Interviewer: The target is AP-4-A phosphorylase from Verrucomicrobiota: MDILHSYWRMEYIKAPKDEENWESFFATLPDSKNDREALIILREEYSYLLLNKFPYSPGHLLAVPYREAADLTQLEAMERNDLMETITKGKDLLQRAFNPDGFNIGFNLGSASGAGIPKHLHCHIVPRWSNDINFMPVIGQTRVLPQALDETWEHLQDFC

The starting minibinder is: QYSDEEILEMFEELKKKVRANPGMSKEEIIKMFSELMEKPGGNESLIYYLWTQFLIFMAKLNR

Computed backbone of the complex, before any changes:
């Protein structure tokens, strides 16, 4: 069966462990010619929204400013305003597309936070369902299938 | 106890049962899915895939 075959063949995708290969990931990702392959959901004036490749739950989004900045105070006020609007649009999109029971929204800032790319801040938007902890992957260790992400991307387009 | 293929087939059968029974409540469907999700054990990739597929299925089912 095609889905089963694709599922097993795509299991290689892993969380980034080497900062040299990811140093400018969020800054260069918007240069992509193909938003679907890049998992970019929408682009705003100073920030963009993408699906997280290492999600806690289906639909886990990242809202990311185009400009590399490690902390909120390093952004200009217009950039912070735009970022908050992008976060708001991402939350509303997930509400319409999945009707979750709630959300966890926030940043991991500073070295003690465990951020994967601490030099380029990004806001997590995690949709939540009652009792979903039984399904949630182990933090930073779960590889998700590219097909699951691609199908999520397609589903979200119907609600943009 | 179950192979990944067997679990995926059980999920397809779940969807068929739901489509064949328009009177089945959202709560009943969630219960069926929850019971299925006990079967993969620690296979987190399969759990995430099934969870994604279920949420999309439920969103399109519009119940």

Designer: All structures and outcomes here are computed, and none has been tested experimentally.

Interviewer: The first mutant combines binder mutations Glu44→Lys, Leu55→Met and Ala59→Val. On the target, Glu44 touches Val138 and hydrogen-bonds to Thr142, Leu55 meets Pro58, Phe98 and Trp129, and Ala59 grazes Ala97 and His155. What is the effect?

Designer: Predicted binding suffers, so the starting design remains the parent. Val59 reaches target Phe98, but Met55 loses Pro58, and Lys44 touches Thr142 without hydrogen-bonding. Those losses may outweigh the added packing.

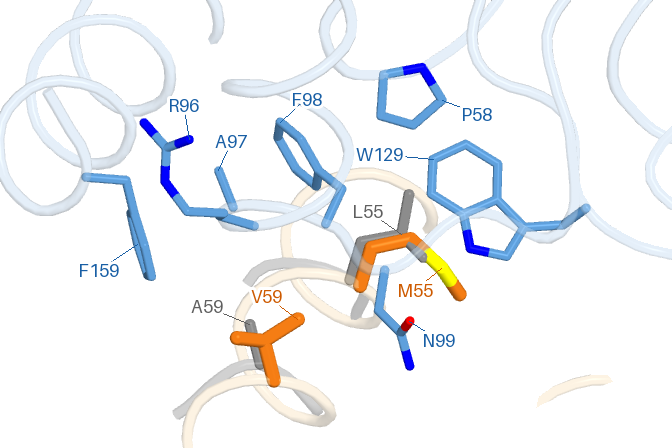
Leu55→Met and Ala59→Val near target Pro58, Phe98 and Trp129, with old side chains gray, new ones orange and target residues blue. These views use one predicted model apiece and draw its polar contacts as dashes; the text goes by what most predictions agree on, which may be fewer bonds.

Interviewer: Next, Glu44→Arg comes with Phe33→Tyr, whose original ring rests on target Phe135. Is this a weaker or stronger partner?

Designer: Weaker, the prediction suggests. Tyr33 leaves Phe135, and Arg44 keeps only target Val138. Like lysine, arginine cannot accept a hydrogen bond through its side chain as glutamate can, which may matter beside Thr142.

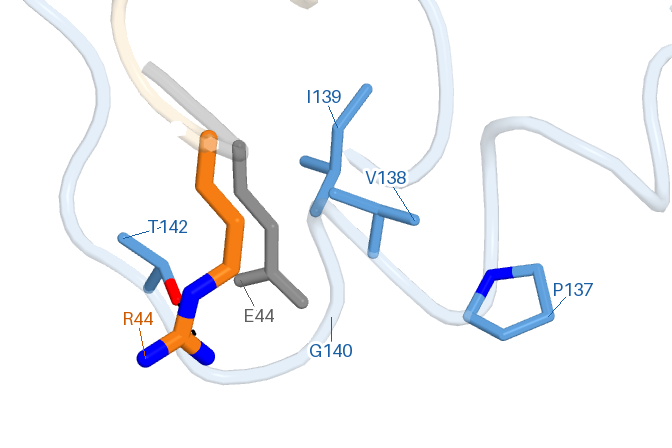
Glu44→Arg near target Val138 and Thr142.

Interviewer: Binder Trp51 spans target Ser57, Pro58, Trp129, Asp132, Phe135 and Met136, while Thr52 touches Pro58 and Ala148. Would Trp51→Asn with Thr52→Val make binding worse or better?

Designer: Worse, as modelled. Asn51 retains only Phe135, and Val52 only Pro58. A small polar side chain probably cannot cover this broad, largely hydrophobic patch.

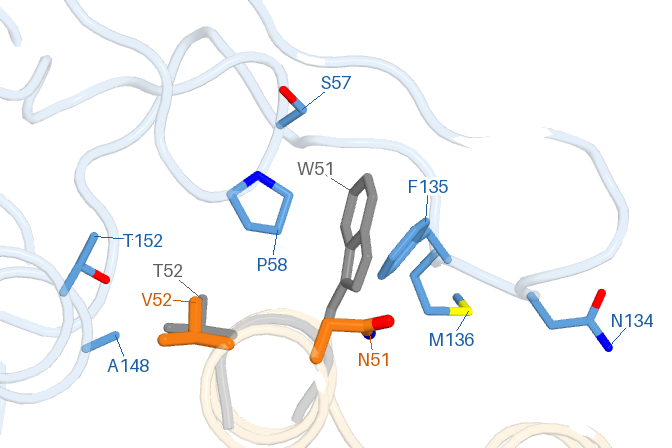
Trp51→Asn and Thr52→Val near target Pro58, Phe135 and Ala148.

Interviewer: Binder Tyr48 lies against target Pro55, Ser57, Pro58, Val144 and Ala148. Characterise Tyr48→Val together with Thr52→Tyr, at the neighbouring Pro58 and Ala148 contact.

Designer: Predicted binding suffers badly, and no reliable placement of the binder emerges. Removing one ring and adding another a helical turn away might leave both a gap and a clash.

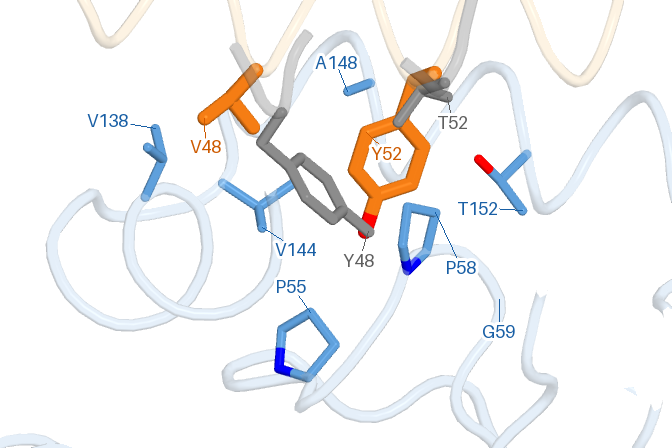
Tyr48→Val and Thr52→Tyr near target Pro55, Pro58 and Ala148.

Interviewer: Back at the patch around target Pro58 and Phe135, is Trp51→Phe with Thr52→Val weaker or stronger?

Designer: Apparently neither, in the predictions, so the parent stays. Phe51 keeps tryptophan's partners except Ser57, and binder Ser34 picks up Phe135. The asparagine mutant also had Val52, so their difference comes from position 51, where an aromatic ring seems valuable.

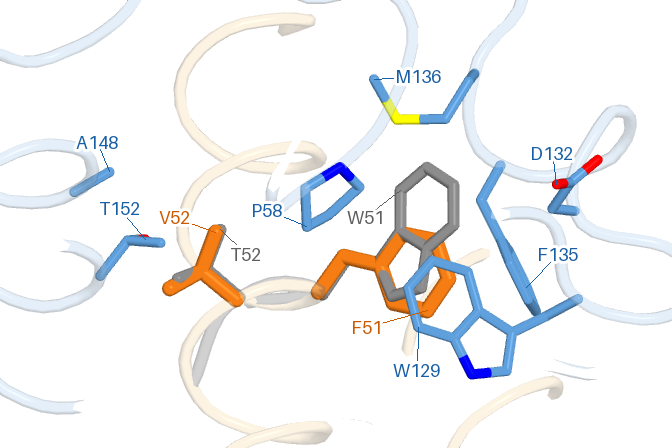
Trp51→Phe and Thr52→Val near target Pro58, Trp129 and Phe135.

Interviewer: Binder Ser45 brushes target Arg143, and Ile56 sits against Glu151 and His155. Would Ser45→Val with Ile56→Gln hurt or help?

Designer: It is predicted to hurt greatly, leaving no trustworthy bound arrangement. Branched valine may fit the helix poorly, or polar glutamine may spoil isoleucine's packing. The two cannot be separated.

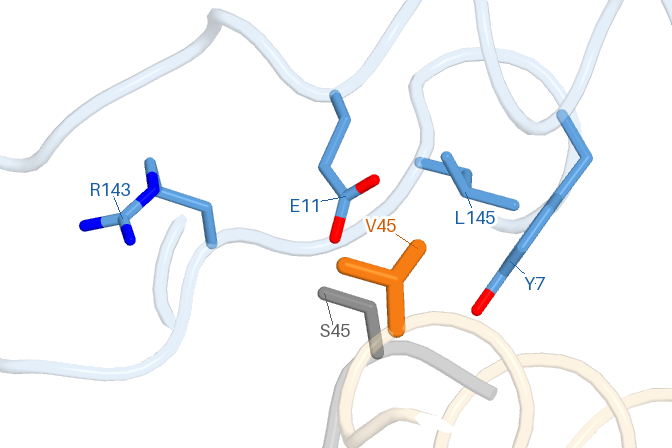
Ser45→Val overlaid on the parent's pose, near target Arg143 and Leu145.

Interviewer: What about Ile56→Met, again facing target Glu151 and His155, with Asn43→Ser in a binder loop that has no lasting target contact?

Designer: Computed binding suffers. Ser43 stays off the target, while Met56 keeps both partners and adds Phe98. The contacts don't explain the decline.

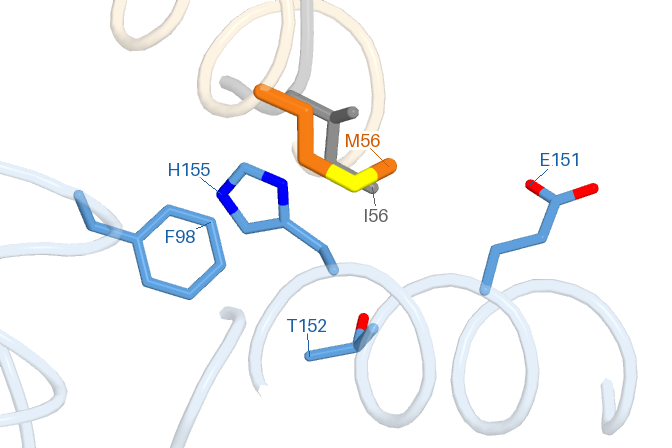
Ile56→Met near target Phe98, Glu151 and His155.

Interviewer: Now Tyr48→Leu replaces the ring beside target Pro55 and Pro58, and Gln53→Arg replaces a hydrogen bond to target Glu151. Weaker or stronger?

Designer: Weaker, by prediction. Arg53 forms a salt bridge with Glu151, and binder Ile56 gains Phe98, but Leu48 loses Ser57 and Ala148. Leucine plausibly fills the ring's space too poorly for those gains to compensate.

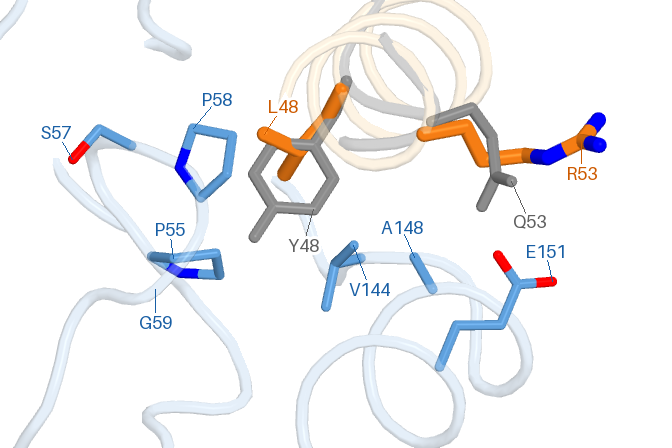
Tyr48→Leu and Gln53→Arg near target Pro58, Ala148 and Glu151.

Interviewer: Would Phe33→Glu and Gln53→Met, at the contacts with target Phe135 and Glu151 respectively, be worse or better?

Designer: Neither, as computed, and they are not kept. Glu33 loses Phe135, Met53 lies against Glu151 without a hydrogen bond, and binder Ile56 gains Phe98. Neither original side chain seems essential.

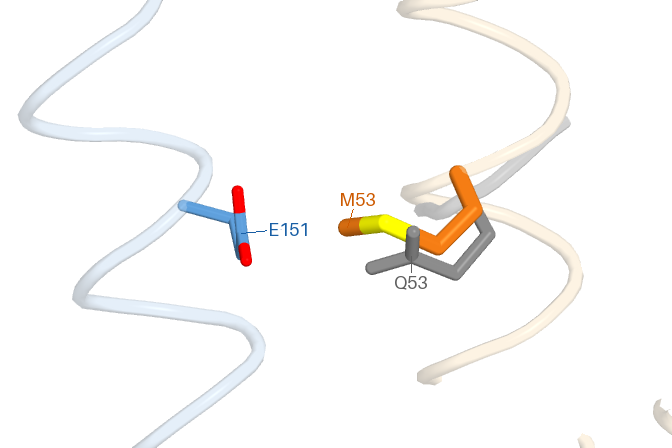
Gln53→Met beside target Glu151.

Interviewer: Binder Asp4 has no persistent target contact, and Lys26 only skims target Asn99. What do Asp4→Trp and Lys26→Tyr do?

Designer: Predicted binding is essentially unaltered, so the parent stands. Trp4 reaches target Trp8 and Leu145, while Tyr26 holds on to nothing. Extra contact at this edge apparently adds little.

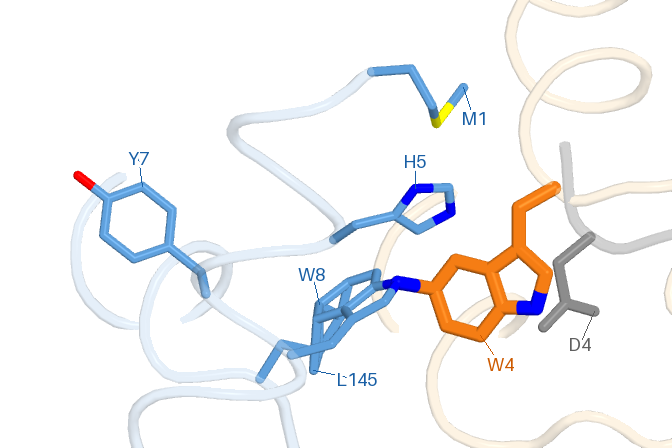
Asp4→Trp near target Trp8 and Leu145.

Interviewer: Asp4→Val changes that same free position, alongside Thr52→Phe over target Pro58 and Ala148. A weaker or stronger partner?

Designer: Weaker, it appears from the modelling. Val4 touches target Trp8, and Phe52 trades Ala148 for Phe98, Glu151, Thr152 and His155. Binder Glu44 and Ser45 even gain hydrogen bonds to the target backbone. Contacts alone don't account for this, though both mutants with a ring at 52 fare poorly, suggesting limited room.

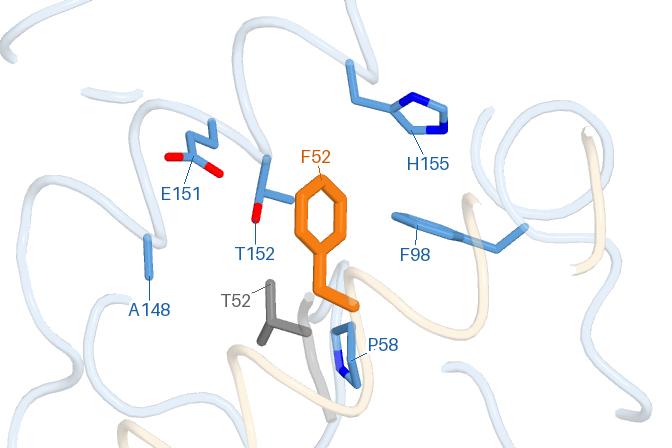
Thr52→Phe near target Pro58, Phe98 and His155.

Interviewer: Would Ser45→Ala, at the faint contact with target Arg143, and Tyr48→Phe, against Pro55 and Pro58, make things worse or better?

Designer: Better, according to the prediction, and this becomes the parent. Ala45 settles against target Tyr12 and Arg143, and Phe48 exchanges Ala148 for Pro137, although binder Glu44 loses its hydrogen bond to Thr142. Each mutation removes a hydroxyl, which may ease burial, and alanine favors helices. Either could be responsible.

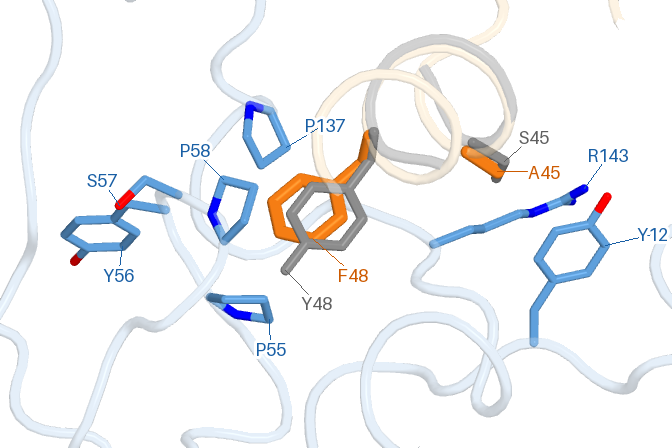
Ser45→Ala and Tyr48→Phe near target Tyr12, Pro58, Pro137 and Arg143.

Interviewer: In this parent, Tyr49 touches target Leu145, Gln147 and Ala148, and Leu55 touches Pro58, Phe98 and Trp129. Characterise Tyr49→Leu with Leu55→Met.

Designer: Predicted binding improves, and both are carried forward. Each keeps its partners. Binder Glu44 regains its hydrogen bond, Ile56 reaches Phe98 and Lys60 reaches His155, while Ala45 loses Tyr12. The helix may sit more snugly. Met55 also appeared in the weaker first mutant, so it guarantees nothing alone.

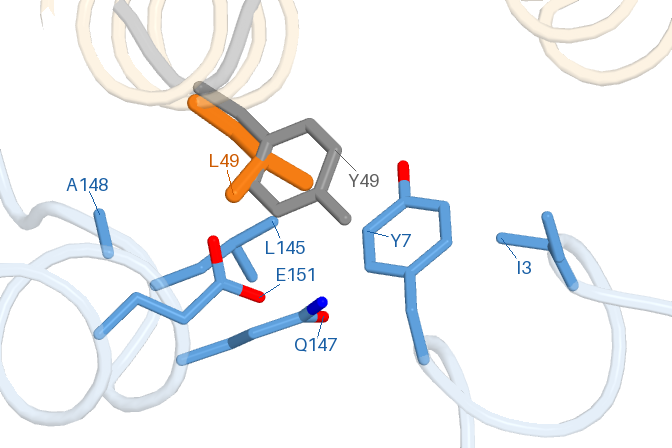
Tyr49→Leu near target Leu145, Gln147 and Ala148.

Interviewer: Binder Ala45 now rests on target Leu145, Leu46 has no stable target contact, and Ile56 meets Phe98, Glu151 and His155. Is the Ala45→Met, Leu46→Phe and Ile56→Ala mutant weaker or stronger?

Designer: Far weaker in the prediction, with no dependable binding geometry, so the parent is retained. As with the earlier Val45 and Gln56 pair, enlarging 45 while giving up Ile56 may crowd one spot and loosen another. Phe46 could also contribute.

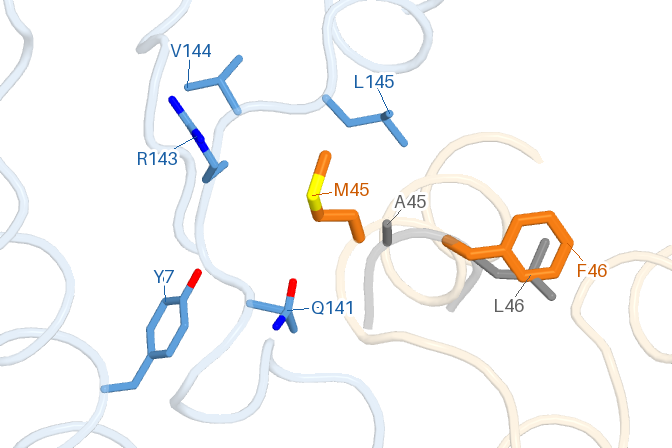
Ala45→Met and Leu46→Phe near target Arg143 and Leu145.

Interviewer: Binder Leu14 makes no regular target contact, Met37 touches target Phe135, and Gln53 hydrogen-bonds to Glu151. Would Leu14→Met, Met37→Lys and Gln53→Lys be worse or better?

Designer: Better, as modelled, and all three join the parent. Lys37 keeps Phe135 and adds a hydrogen bond to the backbone of target Asn134. Lys53 makes a salt bridge with Glu151, and Met14 stays off the target. Lysine probably suits these sites because its carbon chain can pack while its charged tip finds an oxygen.

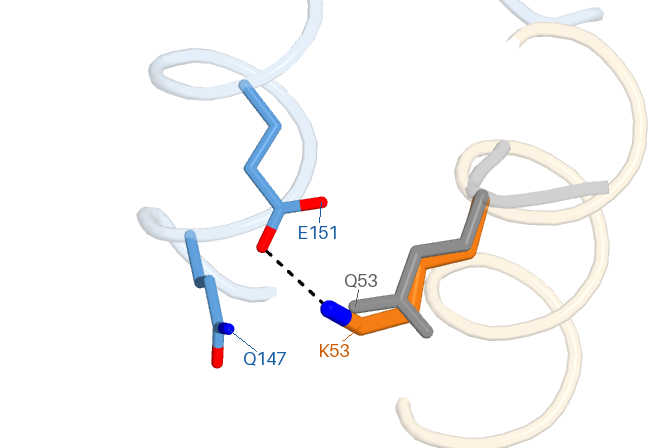
Gln53→Lys near target Gln147 and Glu151.

Interviewer: What is the effect of Lys37→Phe, at that contact with target Asn134 and Phe135, together with Asp4→Arg at the unengaged position?

Designer: Predicted binding suffers. Arg4 hydrogen-bonds to target Gln147, but Phe37 keeps only Phe135, which binder Phe33 now loses. The new ring may displace its neighbour, and it cannot supply lysine's hydrogen bond.

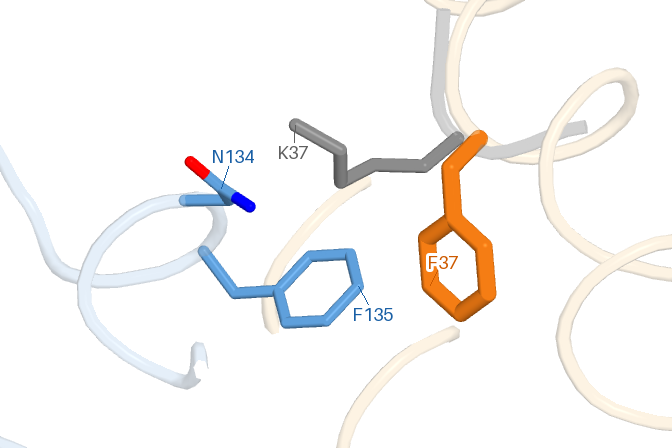
Lys37→Phe beside target Asn134 and Phe135.

Interviewer: Which design comes out best overall?

Designer: The one carrying Leu14→Met, Met37→Lys, Ser45→Ala, Tyr48→Phe, Tyr49→Leu, Gln53→Lys and Leu55→Met. It is predicted to bind far better than the start, with a confidently modelled interface.

Its sequence is: QYSDEEILEMFEEMKKKVRANPGMSKEEIIKMFSELKEKPGGNEALIFLLWTKFMIFMAKLNR

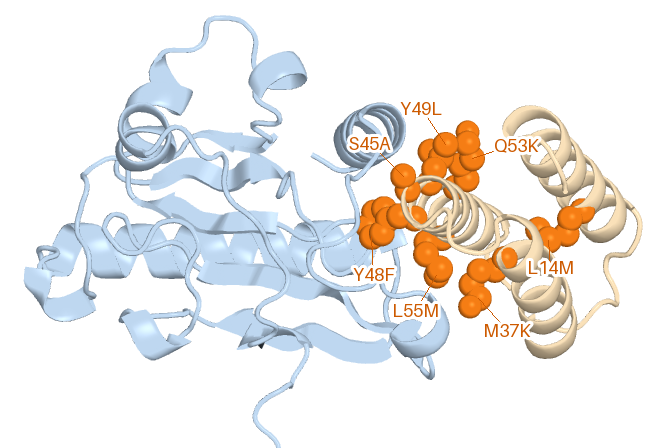
The whole final complex, with the target pale blue, the binder pale orange and side chains that differ from the start as orange spheres.

Interviewer: What does this target want from a binder?

Designer: The predictions favor a largely hydrophobic face on the binder's third helix. Aromatic rings at 48 and 51 cover the target's Pro55 to Pro58 loop and the stretch around Phe135. Leu49 meets target Leu145 and Ala148, while Met55 and Ile56 gather around Phe98. Compact residues appear to suit 45 and 52.

Around that core, they favor Glu44 for target Thr142, Lys37 for the Asn134 backbone and Lys53 for Glu151. They disfavor mutants with non-aromatic residues at 48 or 51, rings at 52 or 37, positive charge at 44, larger residues at 45, or replacements for Ile56. Because mutations came in groups, most of these preferences are inferences, and additional contacts alone do not ensure better predicted binding.